The surface our binder covers is made of two helical stretches and a neighboring loop, with exposed aromatic rings and charged side chains along its edges. It belongs to a NIF system FeS cluster assembly NifU C-terminal domain-containing protein from Bacteroidota. All the structures and binding effects we will see are computed, and none has been tested at the bench.

Here is the target: MLERVEKALKKIRPYLVADGGDIVVVDLSDDMVLRVELKGACQGCPFSLQTLKAGVETAIKNEVPEIREVVDISAY

And here is the starting minibinder: PSFYELLAEAAEKVIRLIPSERAKRLLRRMIKDARDDSIIQAFLLGILVTILKELIKKQGKTKEIKEIKRLLQKVAKMQPSFEDLQMELMNMQ

Folding the sequences together gives this model.
């Protein structure tokens, strides 16, 4: 399951890096909540963190439908 | 039209409405890469729905913005995995 998550992240990570960021998996809970950390603040970024998180969650849930929710722990 | 064709059409319309050249270049890259990649298609869809919310907030519901919403609603209805986006699109001001 985490292999499919990492597959999805590997494909979208180049767009996050181009935007000055990165994404790492923190954990996956027993109730299928994926916690991620979106890194590299949106300094000069063309998209907000909210926009990037929406894209990430959509990609993850489409690839791994068993995941109930994606939570960004870097959201202040 | 196919999922990709509708998604790409919506994305091209969004590109015409945003001011950032960096955002335009990144979206154009995503459109190209999404042609045969469902992961990038889903990523792009989530991004476009959120940009649409921002456009409505800043510009209101122009004719162009209403058309983008229509296209994205069609795309989101094509797969059950996009149910949350379907609801978000339905509830947009």
């Amino acid at each position: 399951m985490l292999e499919r998550v990492e597959k999805a992240l590997k494909k979208i990570r180049p767009y996050l890096v181009a935007d000055g960021g990165d994404i790492v998996v923190v954990d996956l809970s027993d109730d299928m909540v994926l916690r991620v950390e979106l890194k590299g603040a949106c300094q000069g970024c063309p998209f907000s963190l909210q926009t990037l998180k929406a894209g990430v969650e959509t990609a993850i849930k489409n690839e791994v439908p068993e995941i109930r929710e994606v939570v960004d722990i870097s959201a202040y | 039209p196919s999922f990709y064709e509708l998604l790409a059409e919506a994305a091209e319309k969004v590109i015409r409405l945003i001011p950032s050249e960096r955002a335009k270049r990144l979206l154009r890259r995503m459109i190209k890469d999404a042609r045969d990649d469902s992961i990038i298609q889903a990523f792009l869809l989530g991004i476009l729905v959120t940009i649409l919310k921002e456009l409505i907030k800043k510009q209101g519901k122009t004719k162009e913005i209403k058309e983008i919403k229509r296209l994205l609603q069609k795309v989101a209805k094509m797969q059950p995995s996009f149910e949350d986006l379907q609801m978000e699109l339905m509830n947009m001001q």

The binder's helix 2 lies along target Tyr15 and Phe47, while helix 3 sets Phe43 against target Ile12, Tyr15, Gly55 and Val56. Each trial makes several binder replacements together, so we can rarely credit just one. We compare each variant with the best design so far, the template, which stays unless beaten.

We begin with p.Ser38Ile, p.Asp84Ser and p.Leu85Gln, and predicted affinity is about level. In helix 5, Ser84 gives up a salt bridge to target Lys61, while Gln85 trades packing on target Thr58 for a hydrogen bond. These may offset each other. Residue 38 only grazes the target either way.

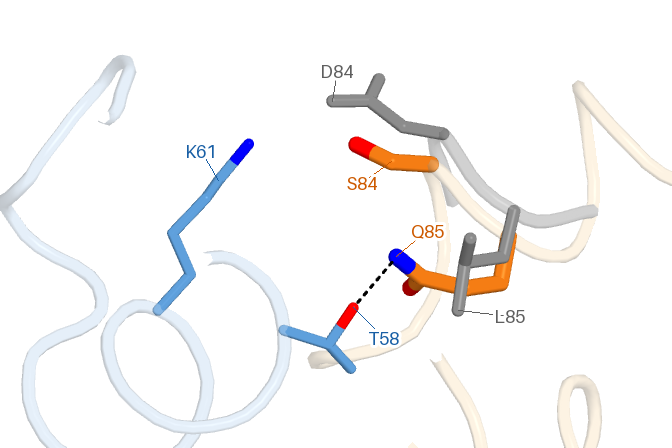
Here are p.Leu85Gln and p.Asp84Ser by target Thr58 and Lys61, with old side chains gray, new ones orange and target residues blue. In every panel, a dashed line is a polar contact in that particular model; the discussion ignores those that don't recur across predictions.

For p.Ala23Leu, p.Asp37Asn and p.Gly46Asn, the model reports severely impaired binding. No reliable pose emerges, so we have no new contacts to read. Binder Gly46 sits close to target Ala54, Gly55 and Thr58, where a side chain may not fit.

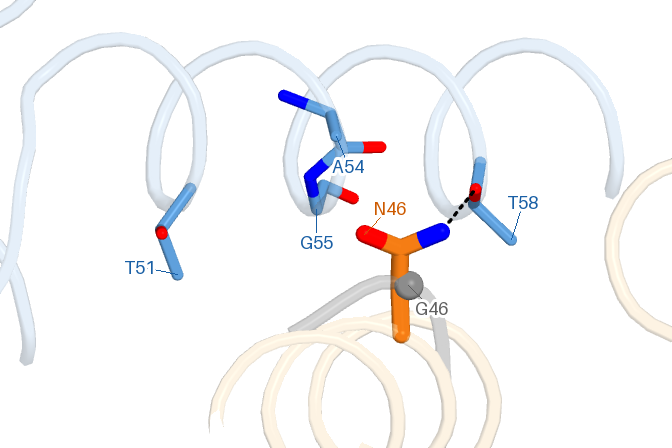
This is p.Gly46Asn with target Thr51, Ala54, Gly55 and Thr58.

At first look, p.Ile39Leu, p.Phe43Met and p.Gly46Ile seem to hurt modeled binding badly. Leu39 reaches fewer target residues, and Met43 loses target Tyr15 and Val56. Ile46 packs on target Ala54 and Thr58, but binder Ala42 loses Thr58 and Ala59, as though added bulk were propping the helices apart.

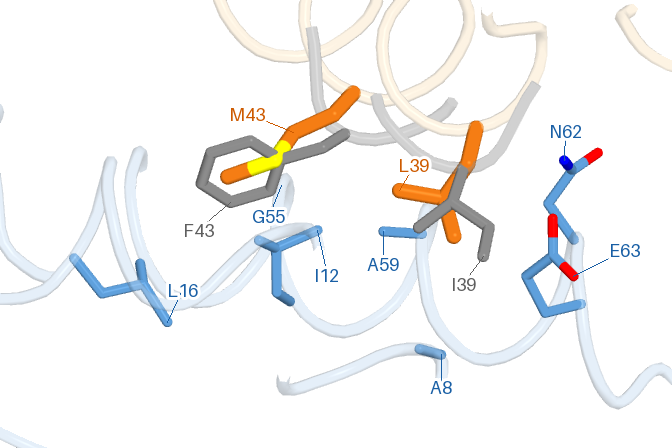
We see p.Ile39Leu and p.Phe43Met near target Ala8, Ile12, Gly55 and Ala59.

Against the template, p.Arg22Lys, p.Ile40Val and p.Leu85Val roughly tie on predicted affinity. Lys22 keeps the hydrogen bond to the backbone of target Gly44 and pairs with target Asp19, so another long cation seems acceptable. Val40 still meets target Tyr15, while Val85 scarcely reaches Thr58.

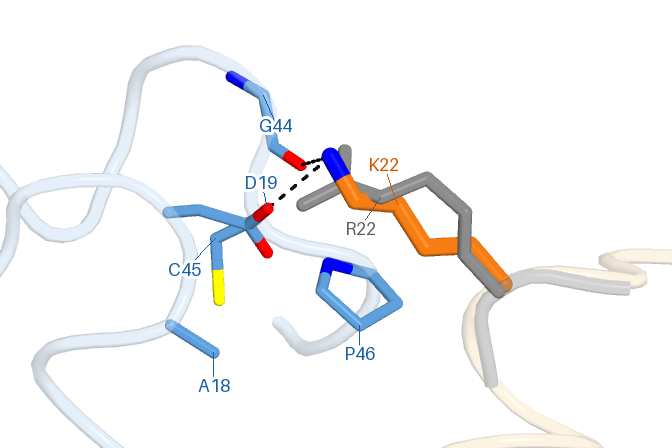
This is p.Arg22Lys beside target Asp19, Gly44 and Pro46.

The variant with p.Asp33Lys, p.Phe43Ile and p.Leu85Val shows a large predicted loss. Lys33 drops the hydrogen bond to target Tyr15, and Ile43 no longer touches that ring or target Val56. Since Val85 was just tolerated, suspicion falls on the other two.

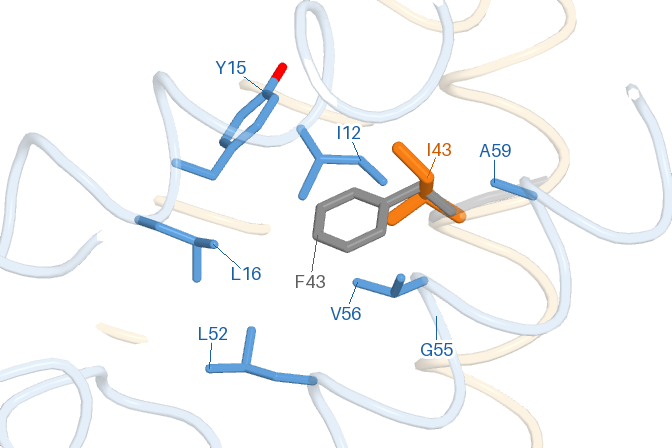
Here p.Phe43Ile faces target Ile12, Tyr15, Gly55 and Val56.

With p.Leu27Met, p.Asp37Asn and p.Ile39Phe, the model gives weaker binding. Met27 still rests on target Phe47, but neutral Asn37 loses the salt bridge to target Lys11. Phe39 reaches further, to target Ile12, Ala59 and Ile60, so touching more is no guarantee of a gain.

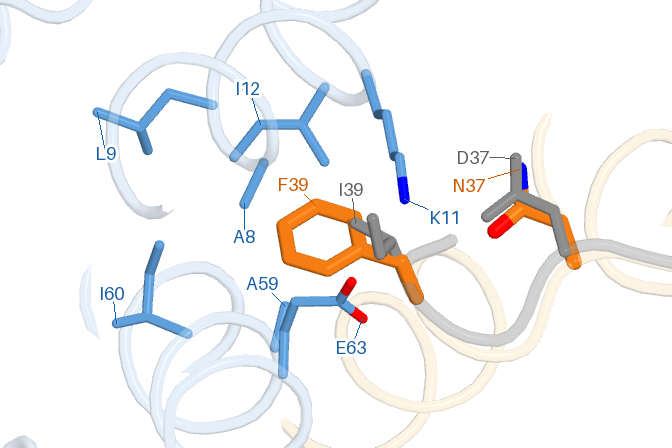
These are p.Ile39Phe and p.Asp37Asn near target Lys11, Ile12, Ala59 and Ile60.

Next, p.Leu27Lys, p.Met30Gln and p.Phe43Tyr look about neutral in the prediction. Tyr43 keeps the ring's packing, and all three new side chains make polar contacts with target Asp19. The cost of shedding water from polar groups may cancel that benefit, and binder Leu26 also loses target Tyr15 and Phe47.

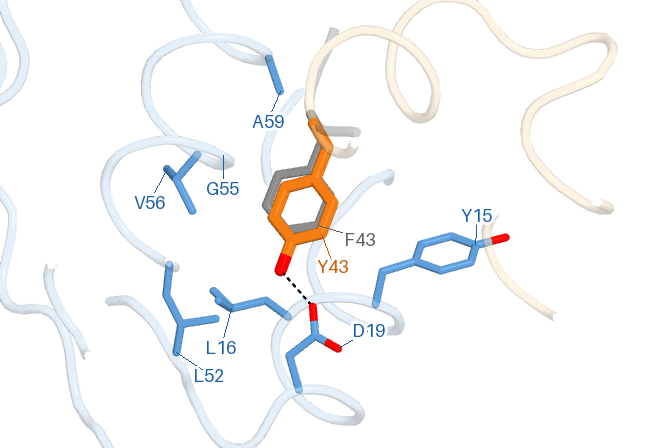
This is p.Phe43Tyr among target Tyr15, Asp19, Gly55 and Val56.

Against the template, p.Leu26Phe, p.Thr50Ala and p.Ile51Thr win on predicted affinity. Phe26 keeps target Tyr15 and Phe47 and adds Pro46. Aromatic rings stack well on proline, which makes this a plausible source of the gain, since the smaller residues at binder positions 50 and 51 make less contact. All three enter the template.

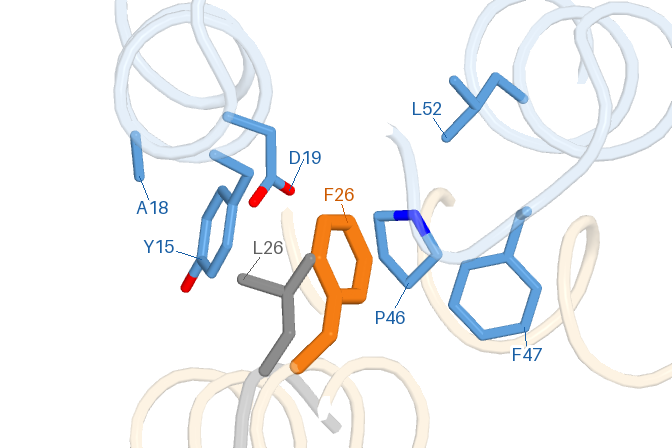
We see p.Leu26Phe with target Tyr15, Pro46 and Phe47.

The combination p.Arg22Tyr, p.Leu27Met and p.Ala42Glu lowers predicted affinity. In this template Arg22 bonds to both target Asp19 and Gly44, and Tyr22 trades those links for packing on Pro46. Glu42 brings a negative charge close to target Glu63, probably a repulsion. Met27 keeps target Phe47.

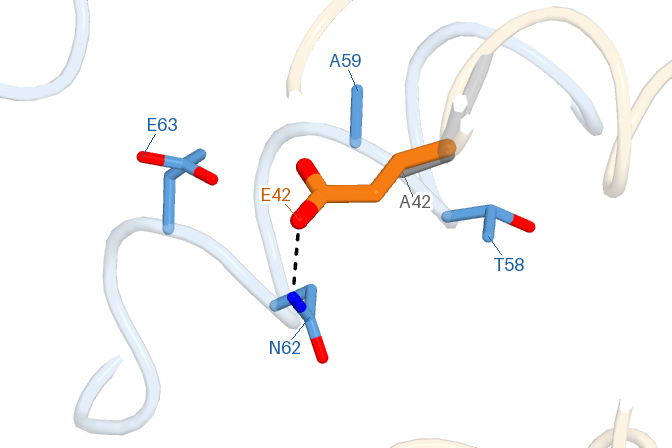
Here p.Ala42Glu sits by target Thr58, Ala59, Asn62 and Glu63.

For p.Ile40Val, p.Phe43Leu and p.Ser81Asn, modeled binding is impaired. Val40 loses target Lys11, while loop residue Asn81 adds contacts with target Asn62. Leu43 touches the same residues as phenylalanine, so the contacts explain little, though a flat ring may fill the site better.

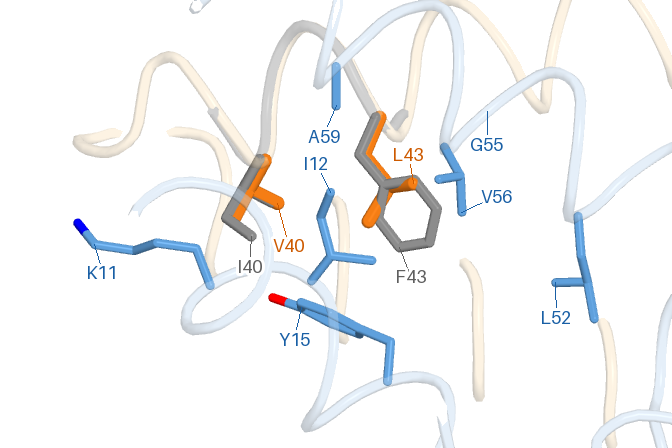
These are p.Phe43Leu and p.Ile40Val near target Lys11, Ile12, Tyr15 and Val56.

On a first pass, p.Arg22Phe, p.Ala23Met and p.Ile39Phe seem to damage predicted binding heavily. Phe22 touches target Asp19 but cannot replace arginine's polar bonds. Met23 adds target Pro46 and Phe39 spreads toward Ile12 and Ala59, yet binder Asp37 and Ile40 stop packing on target Lys11, perhaps through crowding.

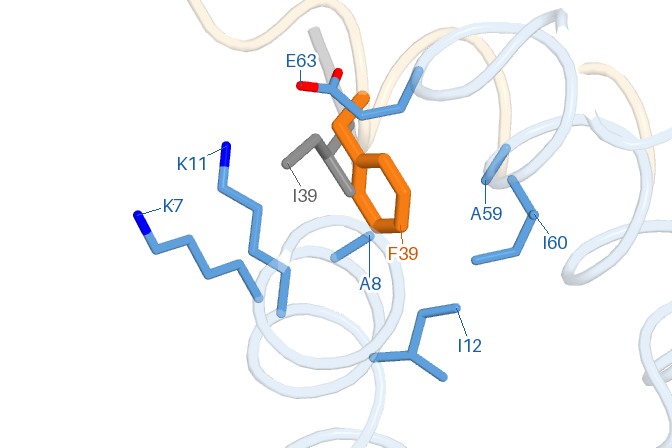
This is p.Ile39Phe among target Ala8, Lys11, Ile12, Ala59 and Glu63.

Compared with the template, p.Met30Arg, p.Ile39Thr, p.Ala42Arg and p.Asp84Asn lose by a wide margin in the model. Thr39 and Arg42 gain hydrogen bonds to target Glu63 and Asn62, but Asn84 loses the salt bridge to target Lys61. Although Arg30 stays on target Tyr15, binder residues 26, 29 and 33 lose contacts with it, which may be the greater cost.

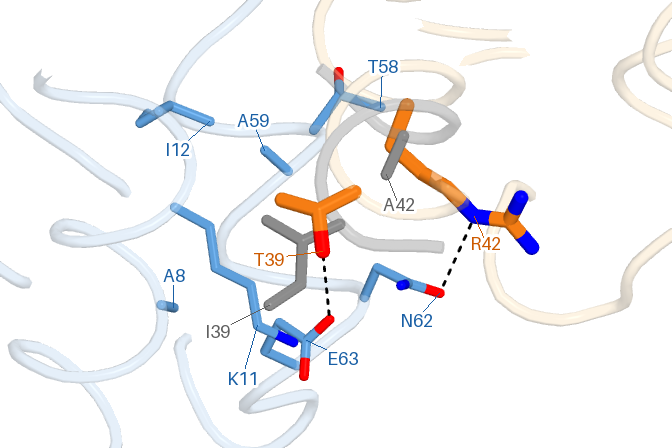
We see p.Ile39Thr and p.Ala42Arg near target Lys11, Thr58, Asn62 and Glu63.

The helix 2 variant p.Arg29Lys, p.Met30Thr and p.Asp33Ile gives a predicted loss. All three positions border target Tyr15. Lys29 lets go of it, and while Thr30 and Ile33 still touch it, isoleucine cannot make the hydrogen bond that aspartate did.

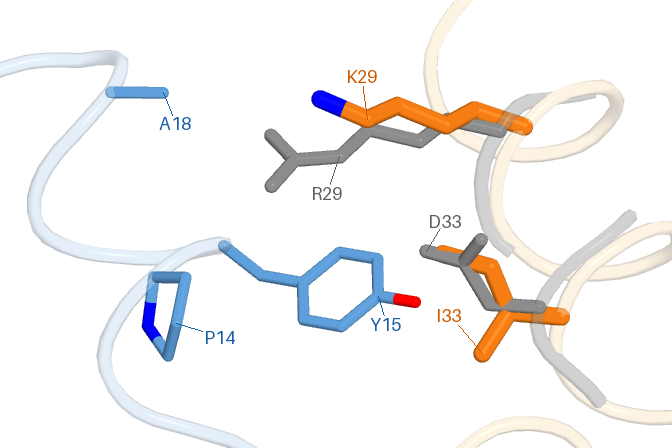
Here are p.Arg29Lys and p.Asp33Ile by target Pro14, Tyr15 and Ala18.

With p.Glu9Arg, p.Ile39Thr, p.Gln79Ser and p.Met90Glu, the model leaves binding essentially unaltered. Thr39 keeps target Ala8 and Lys11 while losing Lys7 and Glu63, and the other three make no lasting contact. Threonine alone therefore seems unlikely to explain the earlier large loss.

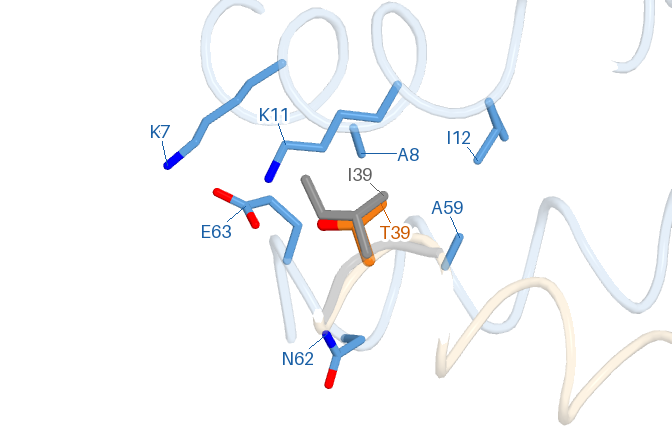
This is p.Ile39Thr near target Lys7, Ala8, Lys11 and Glu63.

Now p.Phe3Ile, p.Tyr4Ala, p.Met30Leu and p.Leu85Gln appear to help predicted binding. Leu30 keeps a hydrophobic side chain on target Tyr15, and Gln85 again hydrogen bonds to the hydroxyl of target Thr58, this time with binder Asp84 retained. The two helix 1 replacements lie off the interface, though indirect effects are possible. We carry all four forward.

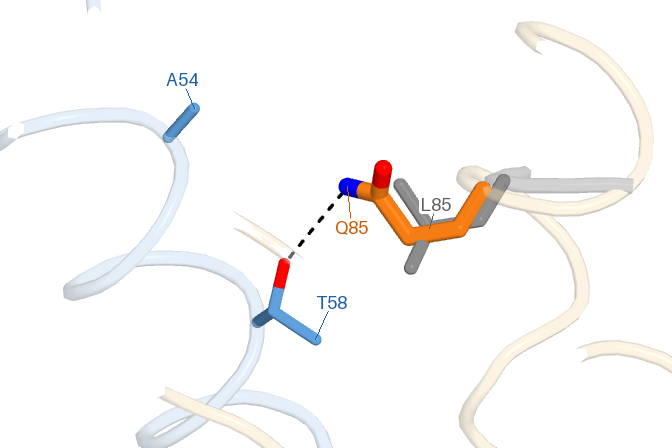
We see p.Leu85Gln beside target Ala54 and Thr58.

Against this template, p.Phe26Met, p.Arg35Lys, p.Ile39Thr and p.Asn91Ala come out about even on predicted affinity. Met26 loses target Tyr15. Thr39 loses target Lys7, but neighboring binder Ser38 gains a hydrogen bond to target Asn62, possibly compensating. Residues 35 and 91 stay clear of the target.

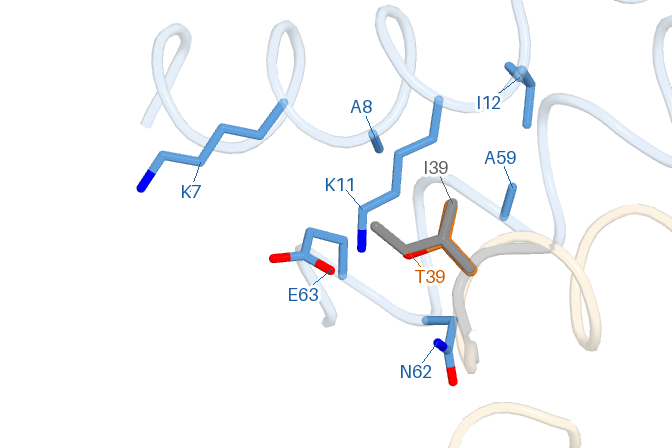
Here p.Ile39Thr lies near target Ala8, Lys11 and Asn62.

The variant p.Ile39Thr, p.Lys61Met and p.Met87Arg brings a predicted gain. Thr39 packs on target Ala8 and Lys11, and the bond from binder Ser38 to target Asn62 returns, now with Phe26 intact. That may be the reason, although binder residues 61 and 87 could matter without touching the target. This becomes the template.

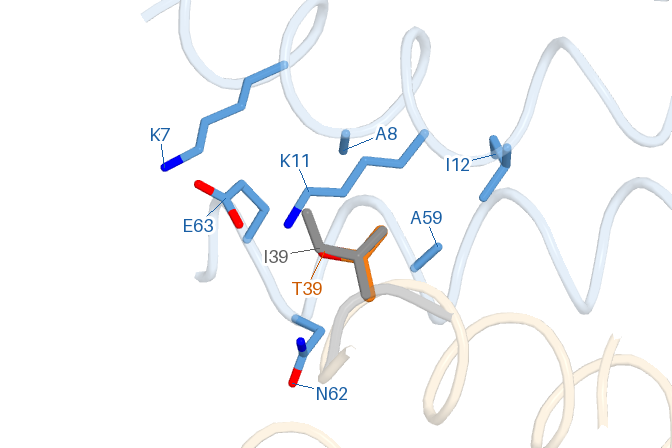
This is p.Ile39Thr with target Lys7, Ala8, Lys11 and Asn62.

For p.Asp37Ser, p.Glu54Gln and p.Val75Ala, computed binding hardly moves. Ser37 forfeits the salt bridge to target Lys11, while Gln54 gains a hydrogen bond to target Thr51, and Ala75 is off the interface. Either the bridge is dispensable or the new bond covers for it.

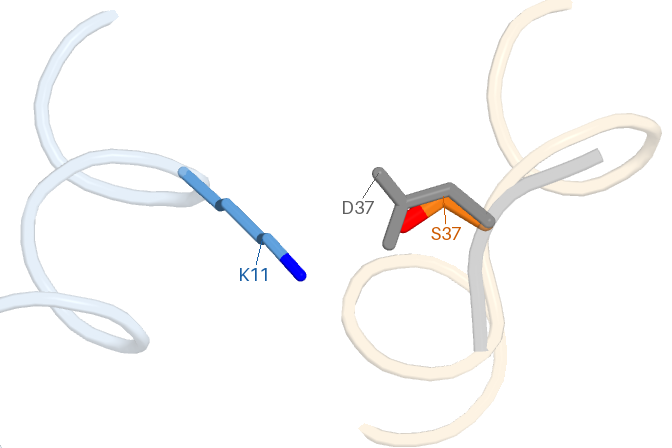
We see p.Asp37Ser next to target Lys11.

At a glance, p.Arg22Thr, p.Ala23Val, p.Asp37Ser and p.Ala50Val seem to hurt modeled binding. Thr22 loses the bonds to target Asp19 and Gly44, and Ser37 again only brushes target Lys11. Val23 and Val50 add packing on target Pro46 and Ala54, apparently too little to compensate.

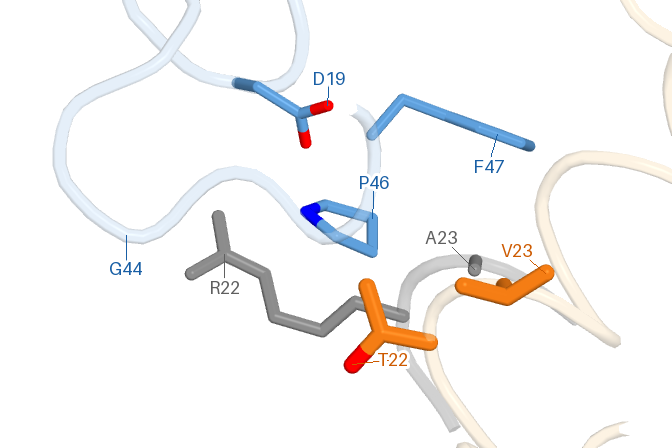
These are p.Arg22Thr and p.Ala23Val by target Asp19, Gly44, Pro46 and Phe47.

Our best design is thus the template completed by p.Ile39Thr, p.Lys61Met and p.Met87Arg. It is predicted to bind far better than the start, with a confidently modeled interface.

Here is its sequence: PSIAELLAEAAEKVIRLIPSERAKRFLRRLIKDARDDSTIQAFLLGILVATLKELIKKQGMTKEIKEIKRLLQKVAKMQPSFEDQQRELMNMQ

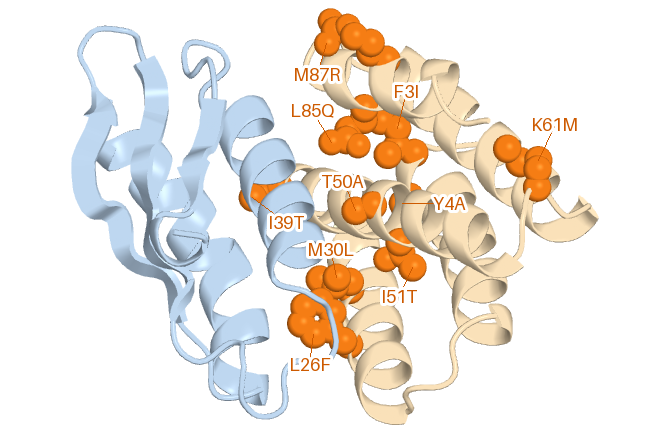
The whole final complex shows the target in pale blue and the binder in pale orange, with side chains that differ from the start as orange spheres.

So what does this target want? The predictions favor a close cover over its Tyr15 and Phe47. On the binder, that means an aromatic ring at 43, phenylalanine at 26, leucine at 30, and Arg29 and Asp33 against the tyrosine. They also favor a long cation at 22, reaching target Asp19 and the Gly44 backbone.

Around the rim, the favored design pairs binder Ser38 and Ser81 with target Asn62, Gln85 with target Thr58, and Asp37 and Asp84 with target Lys11 and Lys61, though each salt bridge was lost once without a net penalty. Binder position 39 accepts isoleucine or threonine, whereas variants with leucine or phenylalanine fared worse.

Remembering that these replacements always came in groups, the predictions argue against a nonaromatic residue at binder position 43, an uncharged one at 22, and losing Asp33. They also favor keeping binder Ala23, Ala42 and Gly46 small, since every variant that enlarged one of them fell behind.